Designing an antibody Fv against a Shewanella STAS domain protein

The target is a STAS domain-containing protein from Shewanella: MTQSPIRLASELTIRNIQQVHHDIAEQLTASDTLCIDASQLTRVDTSGAQLLYFLHHYCQTHHHAIEWTPPAEEVEHTLAELGLDATQIFALAQERIQE

The starting Fv, its heavy (H:) and light (L:) chains each numbered sequentially, is: VH: EVQLVESGGGLVQPGGSLRLSCAASGFTFSNYHMNWVRQAPGKGLEWVGEIFTKPSKYTTHYAESVKGRFTISRDDSKNSLYLQMNSLKTEDTAVYYCARGIHPFLELFSDSGGIDPWGQGTTVTVSS VL: DIVMTQTPLSLSVTPGQPASISCKSSQSLLLYNGRYFLNWVLQKPGQSPQRLIYEGSYRASGVPDRFSGSGSGTDFTLKISRVEAEDVGVYYCMQYDPPTTFGQGTKLEIK

The two are predicted to dock like this:
Amino acid sequence: MTQSPIRLASELTIRNIQQVHHDIAEQLTASDTLCIDASQLTRVDTSGAQLLYFLHHYCQTHHHAIEWTPPAEEVEHTLAELGLDATQIFALAQERIQE
Amino acid sequence: EVQLVESGGGLVQPGGSLRLSCAASGFTFSNYHMNWVRQAPGKGLEWVGEIFTKPSKYTTHYAESVKGRFTISRDDSKNSLYLQMNSLKTEDTAVYYCARGIHPFLELFSDSGGIDPWGQGTTVTVSS
Amino acid sequence: DIVMTQTPLSLSVTPGQPASISCKSSQSLLLYNGRYFLNWVLQKPGQSPQRLIYEGSYRASGVPDRFSGSGSGTDFTLKISRVEAEDVGVYYCMQYDPPTTFGQGTKLEIK
């Protein structure tokens, strides 16, 4: 299956949340795996953080596969200040030693 | 218009089997989770189970009271939802509704959150 | 499973008077930005259930504005500002973060 990832801009905030959600929801209904490239993302507000949390929750409870290119560390710190676990949301597991 | 029409209800003896169908129209059936809900005579609503969509691997969940005896399936090409009921008991006597569901995350900026619509119901009577 | 508890289970109201139904969940139903995994449904005598409120406080299309939902977290309320004869039936709260669970129902009658 060929998928184009959803590419997030430098911010995820109340200003663009509806369009980002629309793109995500469309891919969730059309594809087996949601692919999101957050490599350009440096800023989230409370609305953006909530969207990321509920996307994670949705994918877990509905067994929907999601693959991330993770955001800059600023975003991880912002999520932590809001009480959210960026390692779970972006699947930032400690790399297993593979040779 | 969105419609859900259940069928297949009837009288059956304890230990018997029955298969319910729900025909869907007026929406893209394959995009929605589907539910079965029942109501025993004079009682409240009781969720029976659900089936997810293809991207969610058609995952099913069941109420404990029916687990192991009931099986939910769907055929997206026929816009149809099914409930296979085996080892029926008298307490399974109820009106059975199919109902369309969608997780509110998918519809955050619209008015379609939760379970809506419901079908008209089909009556199952388990009696000796 | 999330337990949904309704009070009262029965309510008798003079026409034109307000009514209030409480629903409590065993855990938070928070979805997103003040939205909750909570429906209120009405089952009129002899009819299928119909959705009144979704996401805790949003009125479904076609539902009269005398119905309102409020609450947060685990505590939710359905209010009818002025009860009419057509409002008789059984009201259920329900949550729809799988697996779906229902309250016991509140029967509304006109006295």

Every structure and change in binding described here is a computer prediction, not a laboratory measurement.

What does H:S56T do to the starting design? In CDR-H2, H:S56 lies against target H62 and hydrogen-bonds to its backbone. Computed binding goes down, and the start remains the running best. The new complex is too uncertain to give contacts, but since threonine keeps the hydroxyl, its extra methyl group may be what fits poorly.

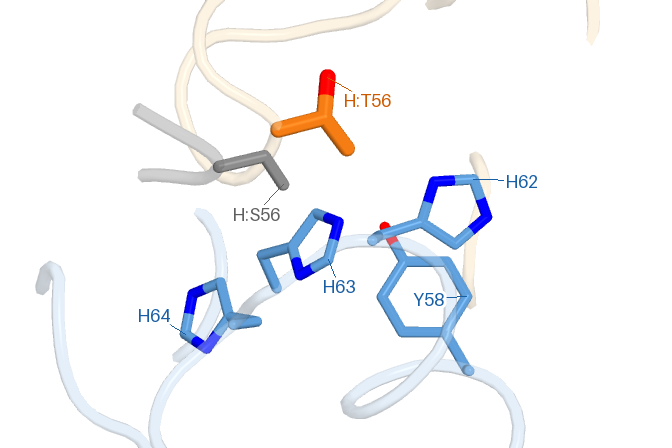
H:S56T is shown with target Y58, H62, H63 and H64, with the old side chain gray, the new one orange and target residues blue. The close-ups each come from a single predicted structure, whose polar contacts are dashed; a bond that most other predictions lack is treated as absent in the text.

Can valine stand in for the CDR-H2 ring that rests on target H62, as in H:F52V? The change is predicted to be damaging and is dropped. The valine cannot be placed reliably, though it may simply be too short to cover the histidine.

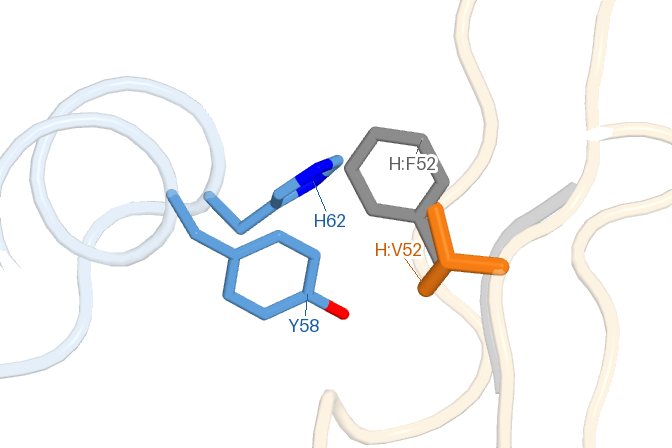
H:F52V is shown with target Y58 and H62, the old binder overlaid on the new pose.

How does H:F105Y fare? In CDR-H3, H:F105 touches target H21, L28, L51, F54, L55 and Y58, and its backbone hydrogen-bonds to H21. With tyrosine, computed binding goes down, so phenylalanine stays. No dependable pose emerges, but a hydroxyl would plausibly lack room or a partner among those leucines.

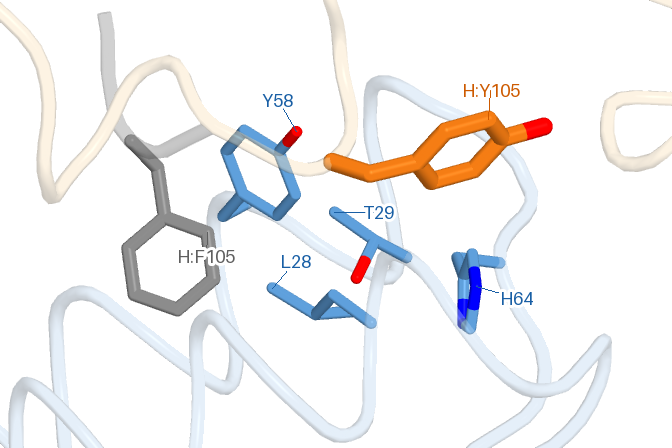
H:F105Y appears with target L28, T29, Y58 and H64, the old binder overlaid on the new pose.

What happens when H:L108F and H:G114S come together in CDR-H3? H:L108 leans on target H21, while H:G114 has no consistent target contact. The pair is predicted to be damaging and is discarded. The resulting geometry is uncertain; either a bulkier side chain or the loss of a flexible glycine could be responsible.

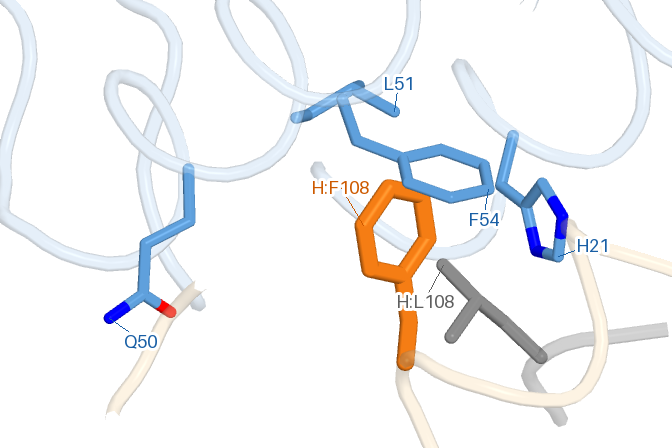
H:L108F is shown with target H21, Q50, L51 and F54.

What follows from L:Y32Q, which replaces a CDR-L1 tyrosine lying against target Q50, L51 and F54? Computed binding goes down, leaving the running best unchanged. Where the glutamine sits is unclear, but a flexible amide is probably a poor substitute for a broad ring beside leucine and phenylalanine.

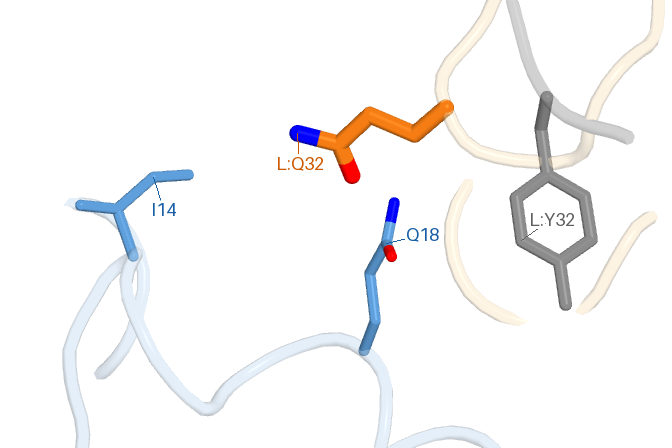
L:Y32Q appears with target I14 and Q18, the old binder overlaid on the new pose.

What if L:Y32Q is combined with H:S56H? This candidate replaces both the tyrosine on target Q50, L51 and F54 and the serine bonded to the backbone of target H62. Computed binding goes down sharply, and neither change is kept. No contacts can be trusted, but the loss exceeds that from L:Y32Q alone, suggesting that histidine adds a cost, perhaps through its bulk.

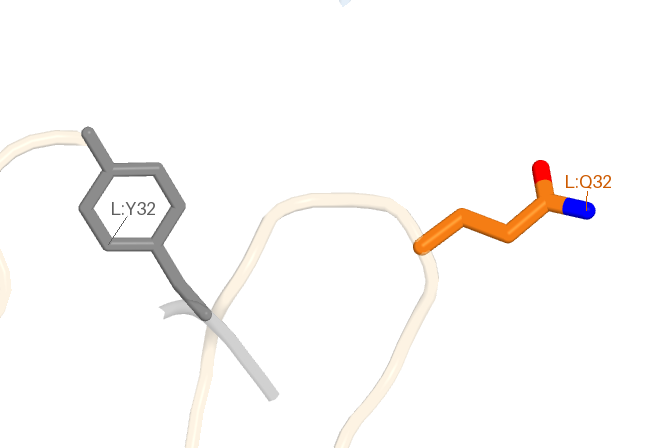
L:Y32Q is shown with the old binder overlaid on the new pose and no target residue near enough to draw.

How does the design respond to L:L31M with L:F37S in CDR-L1? L:L31 contacts target F54, and L:F37 only grazes target H57. Together they are predicted to be damaging, so the start stands. The complex is not modelled with confidence. Methionine may fit less snugly, or losing the ring may loosen the loop, and this candidate cannot separate the two.

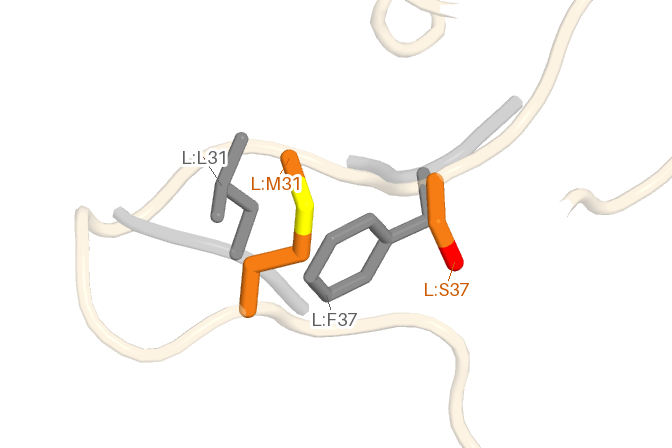
L:L31M and L:F37S are shown with the old binder overlaid on the new pose and no target residue near enough to draw.

What does a larger ring, H:F105W, do where phenylalanine meets target H21, L28, L51, F54, L55 and Y58? Computed binding goes down, and the change is set aside. Tryptophan's placement is doubtful, but the result, like that for tyrosine, suggests a pocket with little tolerance for extra size or polarity.

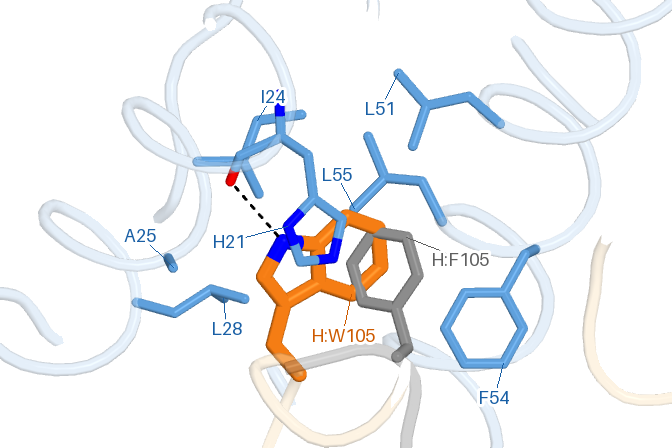
H:F105W is shown with target H21, I24, A25, L28, L51, F54 and L55.

What comes of H:N31F, at a CDR-H1 asparagine that just brushes target T29? It is predicted to be damaging, and asparagine is retained. There is no reliable new pose, and so faint an original contact does not explain the loss.

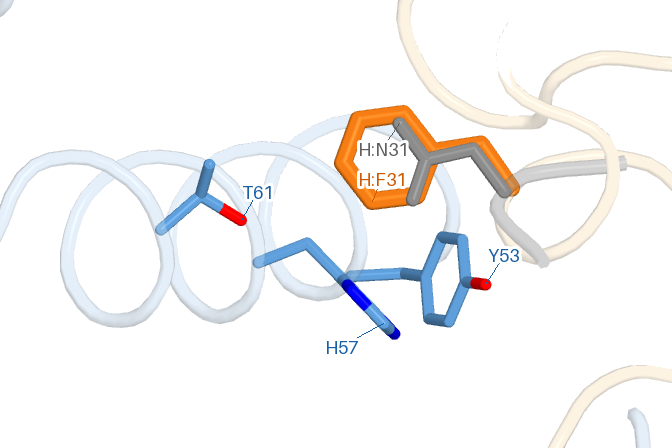
H:N31F appears with target Y53, H57 and T61, the old binder overlaid on the new pose.

How does a small polar residue, H:F105N, compare with the ring nestled among target H21, L28, L51, F54, L55 and Y58? Here computed binding goes down steeply, and the running best holds. The asparagine's contacts are unresolved. Tyrosine and tryptophan at least offer a large nonpolar surface, and giving that up probably explains the greater penalty.

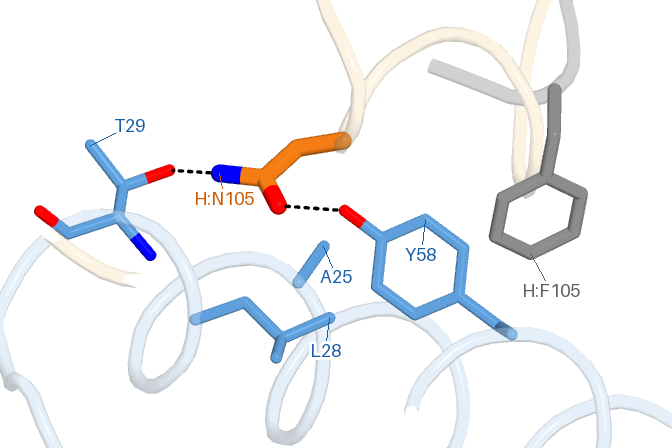
H:F105N appears with target A25, L28, T29 and Y58, the old binder overlaid on the new pose.

What is the effect of H:F52T, which offers target H62 a hydroxyl in place of the ring lying against it? The change is predicted to be damaging and is not adopted. Its pose is uncertain, but valine and threonine are similarly shaped and both lose, which points to size or shape more than polarity.

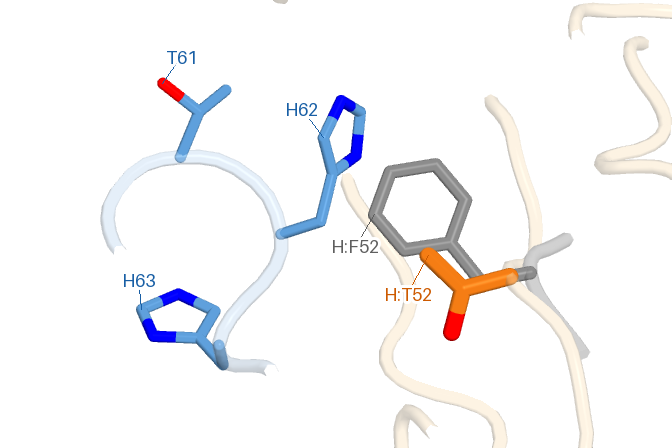
H:F52T is shown with target T61, H62 and H63.

What about L:N33L, at a CDR-L1 residue whose backbone hydrogen-bonds to target Q50? Computed binding goes up, and this candidate becomes the running best. Leucine keeps the backbone bond, which needs no particular side chain, and also rests against target S47. That added packing may explain the gain, although other contacts move too. H:F105 reaches target A25 and L:D97 presses against target H57, while H:H103 leaves target Y58 and H:L106 leaves target L28 and Y58.

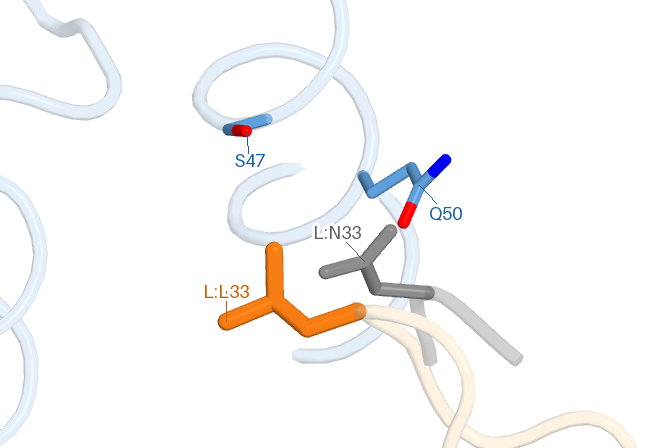
L:N33L is shown with target S47 and Q50.

With L:N33L in place, what do H:H33D and H:D111P do together? In the running best, H:H33 of CDR-H1 hydrogen-bonds to target Y58 and touches target H62, while H:D111 of CDR-H3 has no lasting target contact. The pair is predicted to be advantageous, and both are carried forward.

H:D33 now hydrogen-bonds to target H62, and H:P111 has no regular target partner either. H:P55 gains target T29, and H:H103 gains target F54 and Y58. Meanwhile H:F52 loses target H63, H:F105 loses target A25, and L:Y32 loses a hydrogen bond to target H21. A carboxylate is a good acceptor for a histidine NH, and proline may stiffen the loop, but neither change is tested alone, so neither can take the credit.

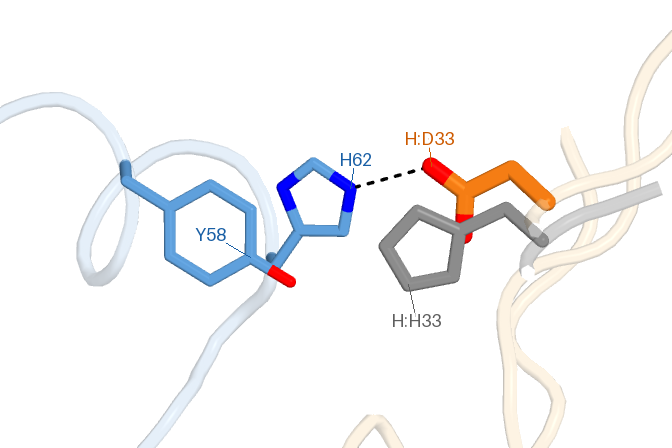
H:H33D is shown with target Y58 and H62.

Does an aliphatic side chain, H:F105L, suit this running best? The phenylalanine contacts target H21, I24, L28, L51, F54, L55 and Y58, with its backbone bonded to H21. Computed binding goes down, and the change is dropped. Leucine touches only target L28 and H64, and the binder shifts. H:P104 picks up target H62 and H:L108 picks up target L51, but H:P55 parts from target T29 and H:H103 from target F54 and Y58. Being hydrophobic is apparently not enough; the pocket seems to need the phenyl ring's size and shape.

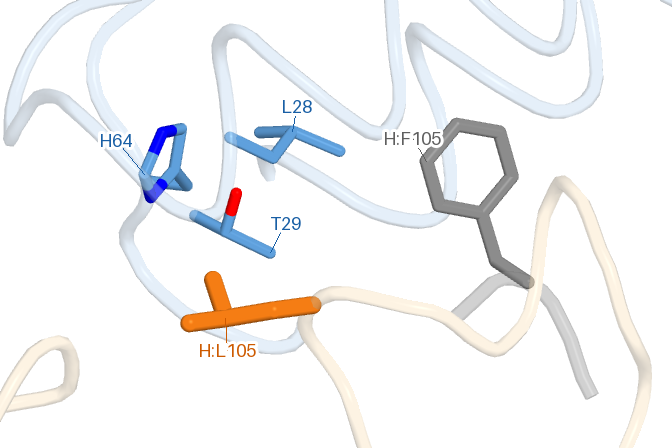
H:F105L appears with target L28, T29 and H64, the old binder overlaid on the new pose.

What results from L:G56A, at a CDR-L2 glycine with no consistent target contact? Computed binding goes up, and the change joins the running best. Alanine makes no steady contact either. Elsewhere, H:H103 now touches and hydrogen-bonds to target H57, and H:P104 takes over its contact with target F54, while H:F105 loses target Y58 and H:L106 loses target L28. The alanine's own contacts do not explain the gain; it may act indirectly by restricting the backbone and settling nearby loops.

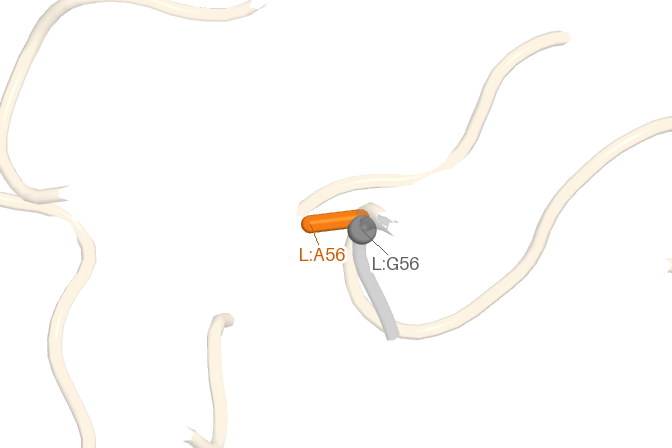
L:G56A is shown with the old binder overlaid on the new pose and no target residue near enough to draw.

The best design overall carries H:H33D, H:D111P, L:N33L and L:G56A. Its computed binding is far above that of the start, and its interface is modelled with confidence.

Its sequence is: VH: EVQLVESGGGLVQPGGSLRLSCAASGFTFSNYDMNWVRQAPGKGLEWVGEIFTKPSKYTTHYAESVKGRFTISRDDSKNSLYLQMNSLKTEDTAVYYCARGIHPFLELFSPSGGIDPWGQGTTVTVSS VL: DIVMTQTPLSLSVTPGQPASISCKSSQSLLLYLGRYFLNWVLQKPGQSPQRLIYEASYRASGVPDRFSGSGSGTDFTLKISRVEAEDVGVYYCMQYDPPTTFGQGTKLEIK

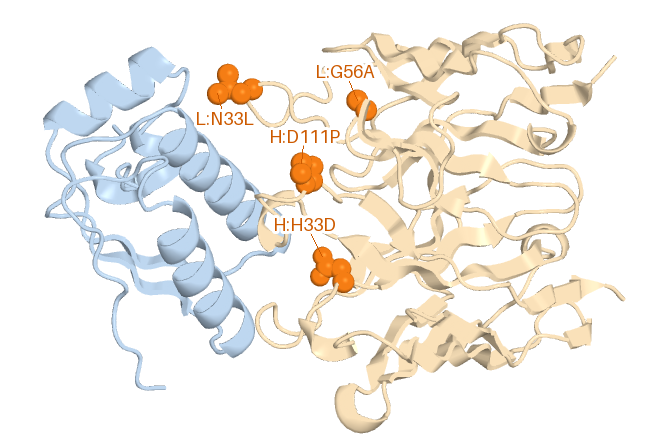
The whole final complex is shown with the target pale blue, the binder pale orange and side chains that differ from the start as orange spheres.

Against this target, the predictions favor a phenylalanine at H:105, seated among the helical target residues H21, I24, A25, L28, L51, F54 and L55, with its backbone bonded to H21. Nonpolar neighbors extend that patch: H:P104 on target F54, H:L106 on target Y58, H:L108 on target H21, Q50, L51 and F54, and H:F109 on target I17, Q18 and H21.

In the light chain, they favor L:L31 and an aromatic L:Y32 over target Y53 and F54, with the tyrosine also bonded to the backbone of target L82. Leucine is preferred to asparagine at L:33, which ends up against target T46.

The target's histidines take polar partners in the final model: H57 bonds to H:H103 and L:D97, and H62 bonds to H:D33, flanked by an aromatic H:F52 and a small H:S56. H:K57 adds a salt bridge to target D32. Away from direct contact, alanine is favored at L:56, while H:P111 and H:D33 are supported only as a pair.

The predictions argue against tyrosine, tryptophan, leucine and especially asparagine at H:105, short branched residues at H:52, added bulk at H:56, phenylalanine at H:31 and glutamine at L:32. They also disfavor H:L108F with H:G114S, and L:L31M with L:F37S, though each is judged only as a pair.